The target was the small ribosomal subunit protein uS17 from an unclassified Acidobacteriota bacterium, a protein that normally binds ribosomal RNA.

Target sequence: MESTSKARRTTKIGIVVSDAMDKTVVVKVENLVKHKLYHRFVQRSRKFVAHDEGNGCKVGDKVQIVECRPLSKSKRFRVVRVIERAS

Its site lay across several strands and their loops, mixing hydrophobic side chains with basic ones and an acidic turn. The binder was a helical miniprotein of 88 residues.

Starting binder: DEILRRLRRMLRFLLREGAISRYEFYYLYNSLRRGLRVFRYEQYYYYGGEDEEGYMWIYAMMREAERLLREGDTRKAARVLRQMANAL

In silico complex, binder last:
């Protein structure tokens, strides 16, 4: 019997907002967060730099990214798959 | 939000010709660093901890634009910065 409470690698789903960099995309992810001052949940977007090895992601694409070993100072995610193309 | 609005306006002006010079880039860079210092303080105070990942995309795009400018590619650098402005 194995009891695995092991945390999954952090994955996120978001929209590509930049594809201008070689093999690198910026992905916007929406989250609900509790604001310490107002004590209510607000929608916050965060943007993550992700590696796109195939260089095929375009602005507007819906993608899944996963946390990975740091590839550079800013790149700690990689694109796993394109969920929906903006086309 | 006021800081980001000012940065967006400055970016659109500097990129109006579809290119950016090195002098314009460093004016932008210095203005951005000042503005982001204030923004980082607010994020740390109200949302807890250090969220450097929230700003890393800006610095990543600025580094790429700088690299392109060192290679003389003023138009590709402007494209990178245009996408940054659109994402702000």
């Amino acid at each position: 019997m194995e009891s695995t409470s092991k945390a999954r690698r952090t994955t996120k789903i978001g929209i590509v907002v930049s594809d201008a960099m070689d093999k690198t995309v910026v992905v916007k992810v929406e989250n609900l967060v509790k604001h310490k001052l107002y004590h209510r949940f607000v929608q916050r977007s965060r943007k993550f730099v992700a590696h796109d090895e195939g260089n095929g992601c375009k602005v507007g694409d819906k993608v899944q990214i996963v946390e990975c070993r740091p590839l550079s100072k800013s790149k700690r995610f990689r694109v796993v798959r394109v969920i929906e193309r903006a086309s | 939000d006021e800081i980001l609005r000012r940065l967006r306006r400055m970016l659109r002006f500097l990129l109006r010709e579809g290119a950016i010079s090195r002098y314009e880039f460093y004016y932008l860079y210095n203005s951005l660093r000042r503005g982001l210092r204030v923004f980082r303080y607010e994020q740390y105070y109200y949302y807890g901890g250090e969220d450097e990942e929230g700003y890393m995309w800006i610095y990543a795009m600025m580094r790429e634009a700088e690299r392109l400018l060192r290679e003389g590619d003023t138009r590709k650098a402007a494209r990178v910065l245009r996408q940054m402005a659109n994402a702000l």

At the outset, binder helix 2 lay against target V33, H35, L37 and R44. Helix 3 covered target S18, M21, V26, K47, K73 and S74, while helix 4 met target V17 through A20 and K47. Each step made substitutions in the template, the best design up to then. All structures and binding outcomes were computational predictions, and none was measured experimentally.

## Step 1: Q83G

Q83G left the modelled interface about as good as before and was not kept. The helix 4 glutamine had hydrogen-bonded to target S18 and D19 and to the backbone of D19 and A20. Glycine only grazed this turn. Binder V80 gained contact with target M21, perhaps compensating, although binder M61 and R79 lost some packing.

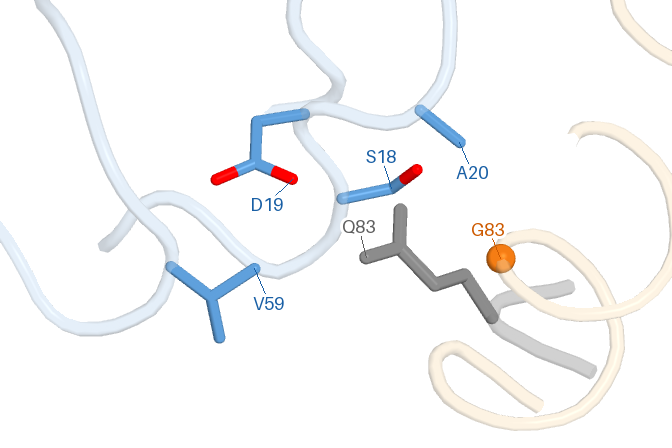
Q83G beside target S18, D19 and A20, with the old side chain gray, the new one orange and target residues blue. Only one of the repeated predictions is pictured each time, with dashes for its possible hydrogen bonds; the text counts only contacts that most of the models share.

## Step 2: Y46F+E53S+A60S+R63E

Y46F+E53S+A60S+R63E scored level with the template, which stayed. F46 preserved the packing against target H35 and L37 and added a backbone hydrogen bond to K36. In helix 3, S53 remained peripheral, and E63 lost the hydrogen bond to target S74 while S60 formed one, possibly an even trade.

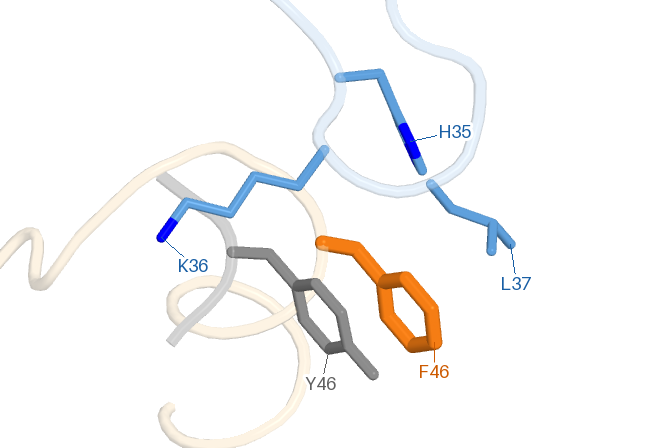
Y46F near target H35, K36 and L37.

## Step 3: E64R+Q83G

E64R+Q83G was strongly disfavored by the calculation, which could not place the binder reliably. Since Q83G alone had been tolerated, the arginine was implicated, by itself or in combination. It replaced a helix 3 glutamate resting on target M21, and its positive charge may have suited this basic target poorly.

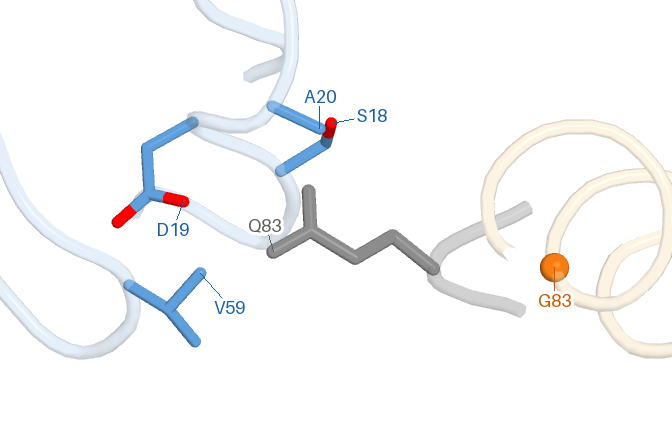
Q83G overlaid on the earlier design's pose, with target S18, D19 and A20.

## Step 4: M61E

With M61E, the modelled interface deteriorated. The helix 3 methionine had nestled against target S18, M21 and V26. Glutamate hydrogen-bonded to S18 and still touched M21, but lost V26, and helix 4 packing thinned too. A new hydrogen bond apparently could not pay for putting charge on a hydrophobic patch.

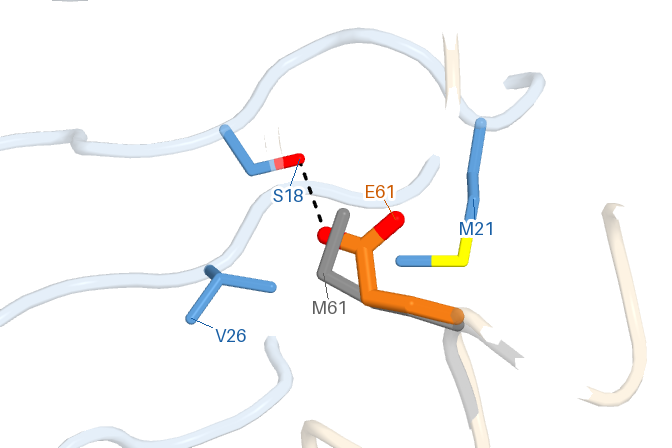
M61E among target S18, M21 and V26.

## Step 5: Q43S+Y46F+R79L+Q83H

Q43S+Y46F+R79L+Q83H scored far below the template and gave no dependable binding arrangement. Q43 had been marginal, and F46 had appeared harmlessly before. Suspicion therefore fell on helix 4, where R79's salt bridge to target D19 and the neighboring glutamine were replaced together.

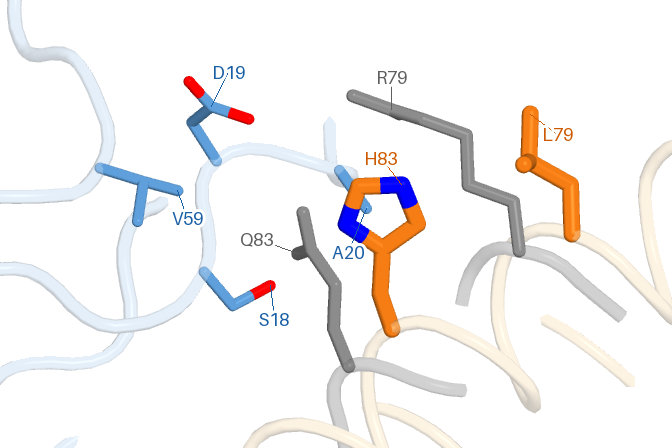
Q83H and R79L by target S18, D19 and A20.

## Step 6: Q83N+A87F

Q83N+A87F was expected to hurt binding severely, and the docking became uncertain. Binder A87 had sat against target V17 and K47, its backbone hydrogen-bonded to K47. Phenylalanine might have crowded that spot, but its effect could not be separated from shortening Q83.

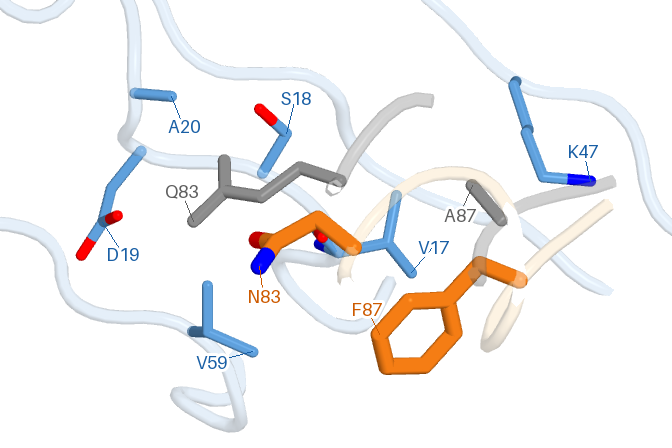
Q83N and A87F with target V17, S18, D19 and K47.

## Step 7: L32F+Y44K+E64D+M84L

L32F+Y44K+E64D+M84L improved the modelled interface and became the template. D64 rested on target M21 as glutamate had, and the other positions had no lasting target contact before or after. The contacts did not explain the gain; an effect on the binder's own helix packing was possible.

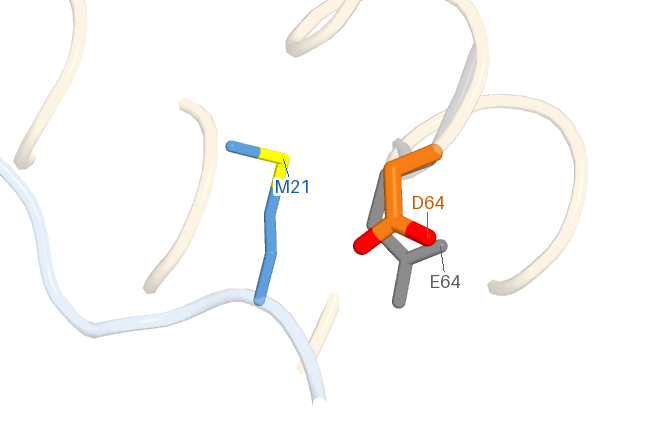
E64D next to target M21.

## Step 8: Q43M

Q43M made no appreciable difference to the prediction and was dropped. Neither side chain at this helix 2 position engaged the target steadily, so the added hydrophobicity presumably had nothing to act on.

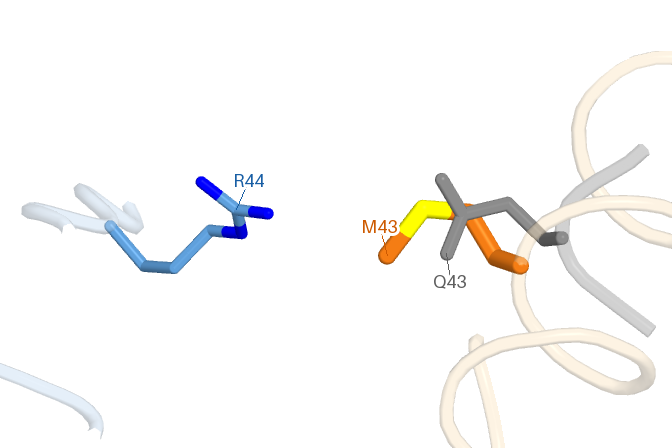
Q43M near target R44.

## Step 9: Q83N

The calculation heavily disfavored Q83N, finding no trustworthy placement. Asparagine carries the same amide on a shorter arm and may have fallen short of target S18, D19 and A20. Because glycine had been tolerated on the earlier template, lost hydrogen bonds were probably not the whole story: a misplaced polar group may cost more than an absent one.

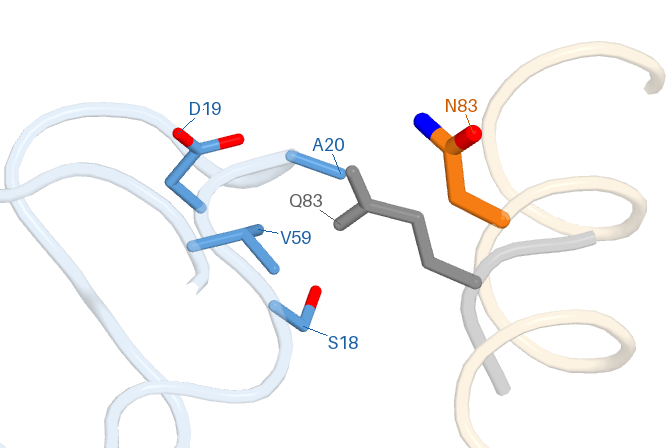
Q83N facing target S18, D19 and A20.

## Step 10: E50D+K76R

E50D+K76R scored above the template and was carried forward. Loop residue 50 stayed clear of the target. In helix 4, R76 brushed target A20 and D22, where lysine had made no stable contact. Arginine near an aspartate was plausibly helpful, but the contact was faint and neither substitution was tested alone.

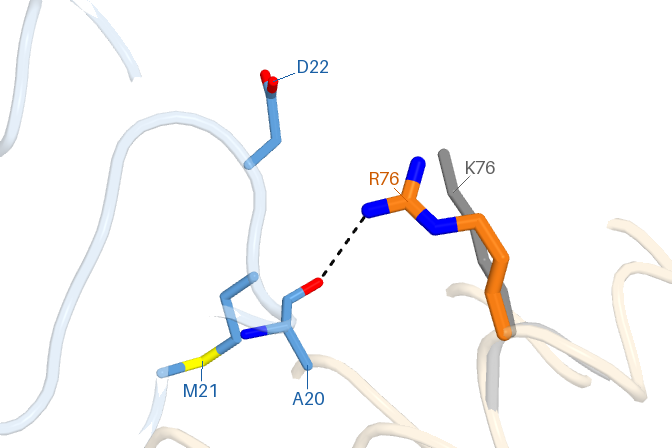
K76R near target A20, M21 and D22.

## Step 11: D73Q

D73Q was favored by the calculation and joined the template. This loop position held no contact in either form, yet binder E42 gained a salt bridge to target R44 and binder Y45 settled against target H35, while binder V80 left target M21. The benefit seemed indirect, perhaps a small repositioning of the helices.

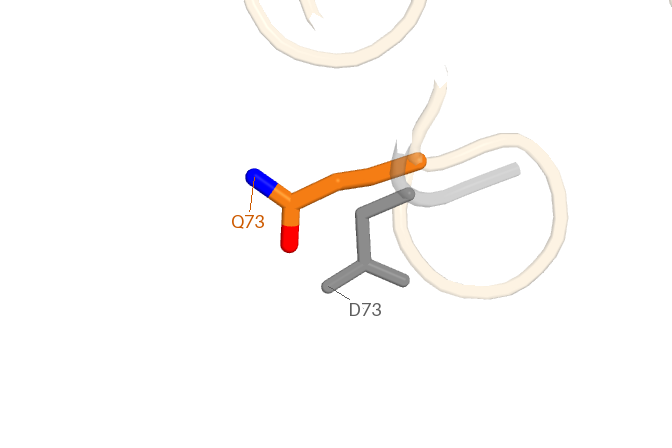
D73Q, with no target residue close enough to be drawn.

## Step 12: M56V+V80R

M56V+V80R made the modelled interface deteriorate sharply, leaving the binder's position unresolved. Binder M56 had lain against target S74, and V80 against A20. Valine shortened the first side chain and is less suited to helices, while arginine brought bulk and charge to a small nonpolar contact. Either could have been responsible.

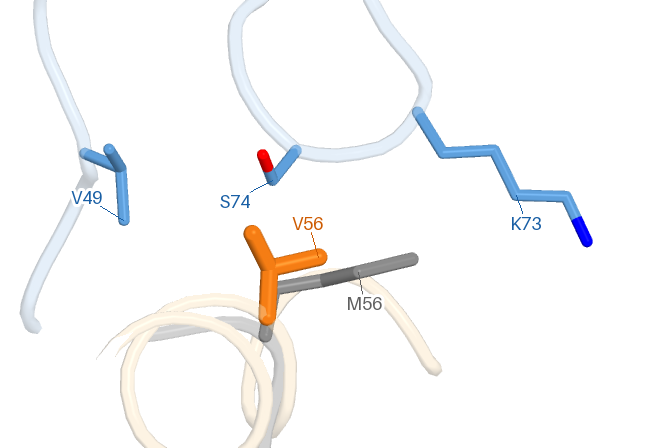
M56V near target V49, K73 and S74.

## Step 13: D64E

D64E scored on a par with the template, so aspartate remained. Both acids touched target M21. Binder Y46 gained a hydrogen bond to target R44, while binder E42 and Y45 lost contacts. This neutral reversal suggested that E64D had not driven the gain in step 7.

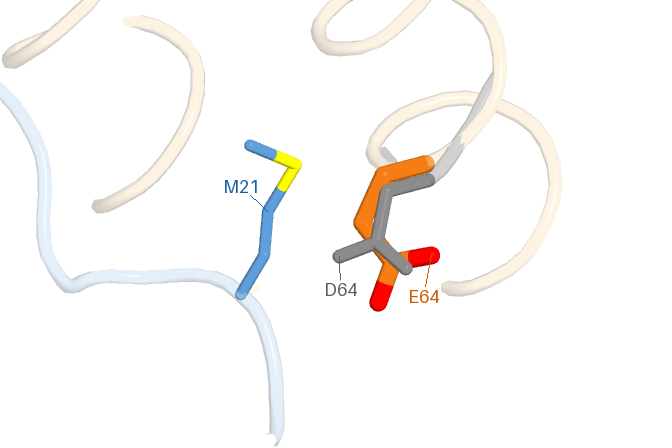
D64E beside target M21.

## Step 14: Y47E+W57N+Q83I+A87S

Y47E+W57N+Q83I+A87S was expected to hurt greatly, and no credible complex emerged. Binder Y47 had covered target V33 and R46, and W57 had covered V26 and K47. Both rings gave way to smaller polar groups as Q83 lost its amide and A87 gained a hydroxyl, so no single cause could be assigned.

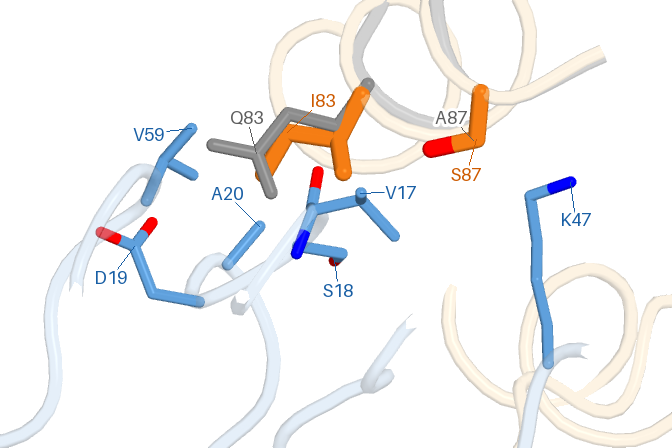
Q83I and A87S overlaid on the earlier design's pose, with target V17, S18, D19 and K47.

## Step 15: D64F

D64F was neutral in the calculation and was not adopted. The ring lay against target M21 and D22, and binder R76 formed a salt bridge to D22. The extra contacts brought no predicted advantage, and position 64 evidently did not require an acid.

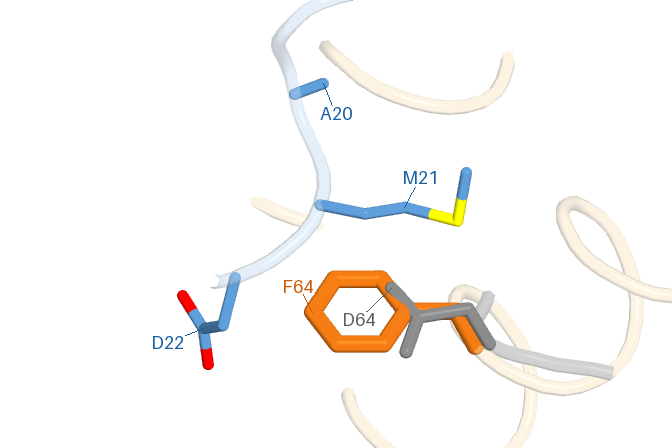
D64F beside target A20, M21 and D22.

## Step 16: Y46H+D51Y+D64N+Q83A

Y46H+D51Y+D64N+Q83A scored far below the template, with no reliable docking. The substitutions removed binder D51's salt bridge to target R46 and the hydrogen bonds of Q83's side chain, and altered the residues facing target H35, R44 and M21. The losses may have accumulated.

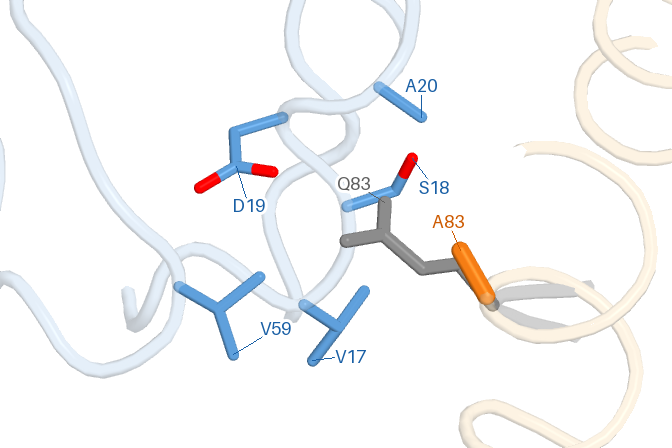
Q83A overlaid on the earlier design's pose, with target S18, D19 and A20.

## Step 17: G54D+R76K+R79K+A87L

Under G54D+R76K+R79K+A87L, the modelled interface deteriorated. Binder D54 gained salt bridges to target R44 and R46, but binder E42 lost its own to R44. K76 no longer reached target D22, K79 lacked the bridge to D19, and L87 kept its packing but lost the backbone hydrogen bond to K47. Together, the losses apparently outweighed the new charge pairs.

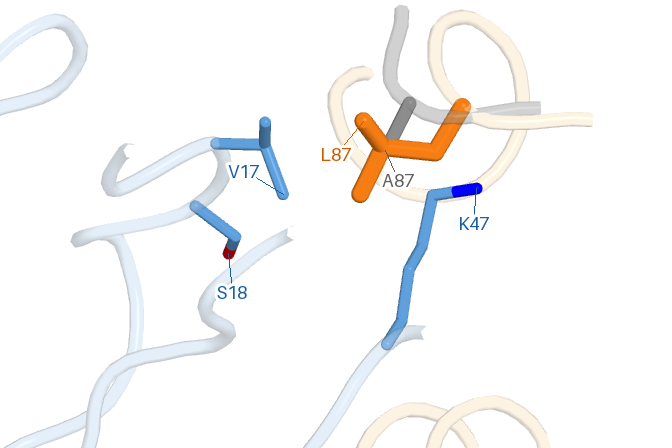
A87L against target V17, S18 and K47.

## Step 18: Y46I

Y46I neither helped nor hurt in the prediction, and tyrosine stayed. The ring had rested on target H35 and R44, whereas isoleucine only skimmed R44, and binder E42 lost its salt bridge. Binder Y47 may have compensated by leaning on target R44 and hydrogen-bonding to the S45 backbone.

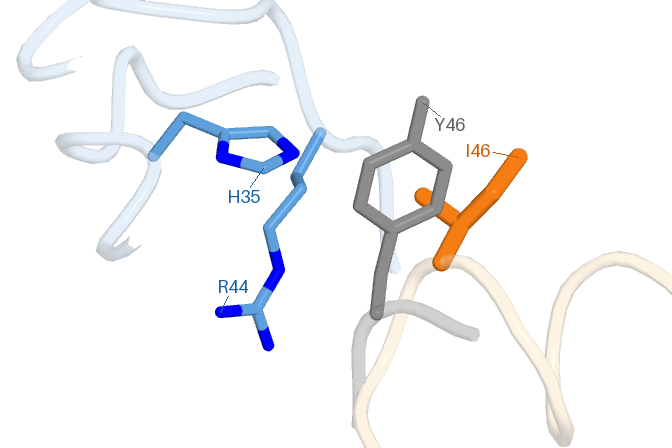
Y46I near target H35 and R44.

## Step 19: Y45A+W57L

Y45A+W57L was strongly disfavored, and the model could not settle on a bound position. Alanine removed Y45's packing and hydrogen bond with target H35. Leucine kept position 57 hydrophobic but offered less surface to target V26 and K47. Ring size may have mattered at either position.

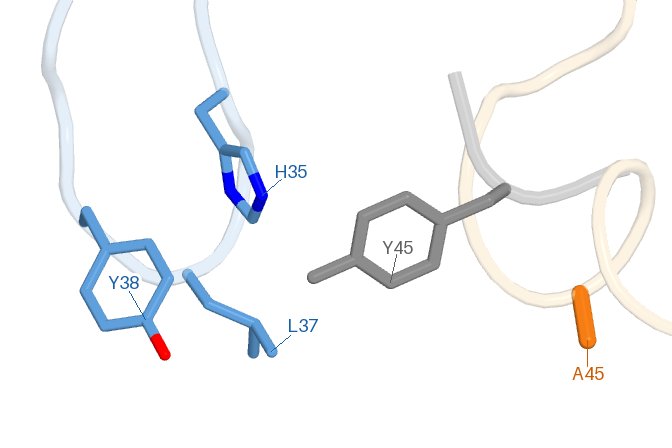
Y45A overlaid on the earlier design's pose, with target H35, L37 and Y38.

## The resulting design

The best design came from step 11 and carried L32F+Y44K+E50D+E64D+D73Q+K76R+M84L. It scored far above the start, with a confidently predicted interface.

Final binder: DEILRRLRRMLRFLLREGAISRYEFYYLYNSFRRGLRVFRYEQKYYYGGDDEEGYMWIYAMMRDAERLLREGQTRRAARVLRQLANAL

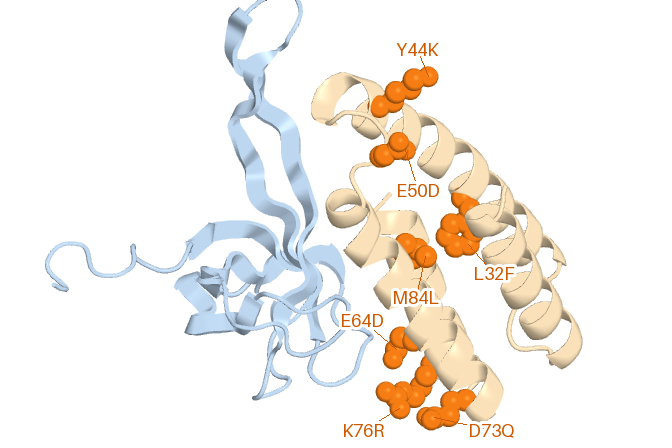
The final complex, with the target pale blue, the binder pale orange and side chains that differ from the start as orange spheres.

## What the target wanted

The predictions favored preserving the central contacts, with gains arising at the margins or away from the target. The clearest preferences were a hydrophobic methionine at binder position 61, over target M21 and V26, and glutamine rather than asparagine at 83, facing target S18, D19 and A20, although glycine passed once.

Evidence from combined substitutions supported keeping aromatic Y45, Y47 and W57 against target H35, V33 and V26 respectively, nonpolar binder M56 and V80, and a small A87 by target V17 and K47. Charges were complementary in the best model: binder R79 paired with target D19, and binder E42 and D51 with target R44 and R46. Binder positions 43, 46 and 64 were more forgiving.

The calculations argued against glutamate at 61, asparagine at 83 and, less certainly, arginine at 64 or 80 and stripping several aromatic or charged contacts at once.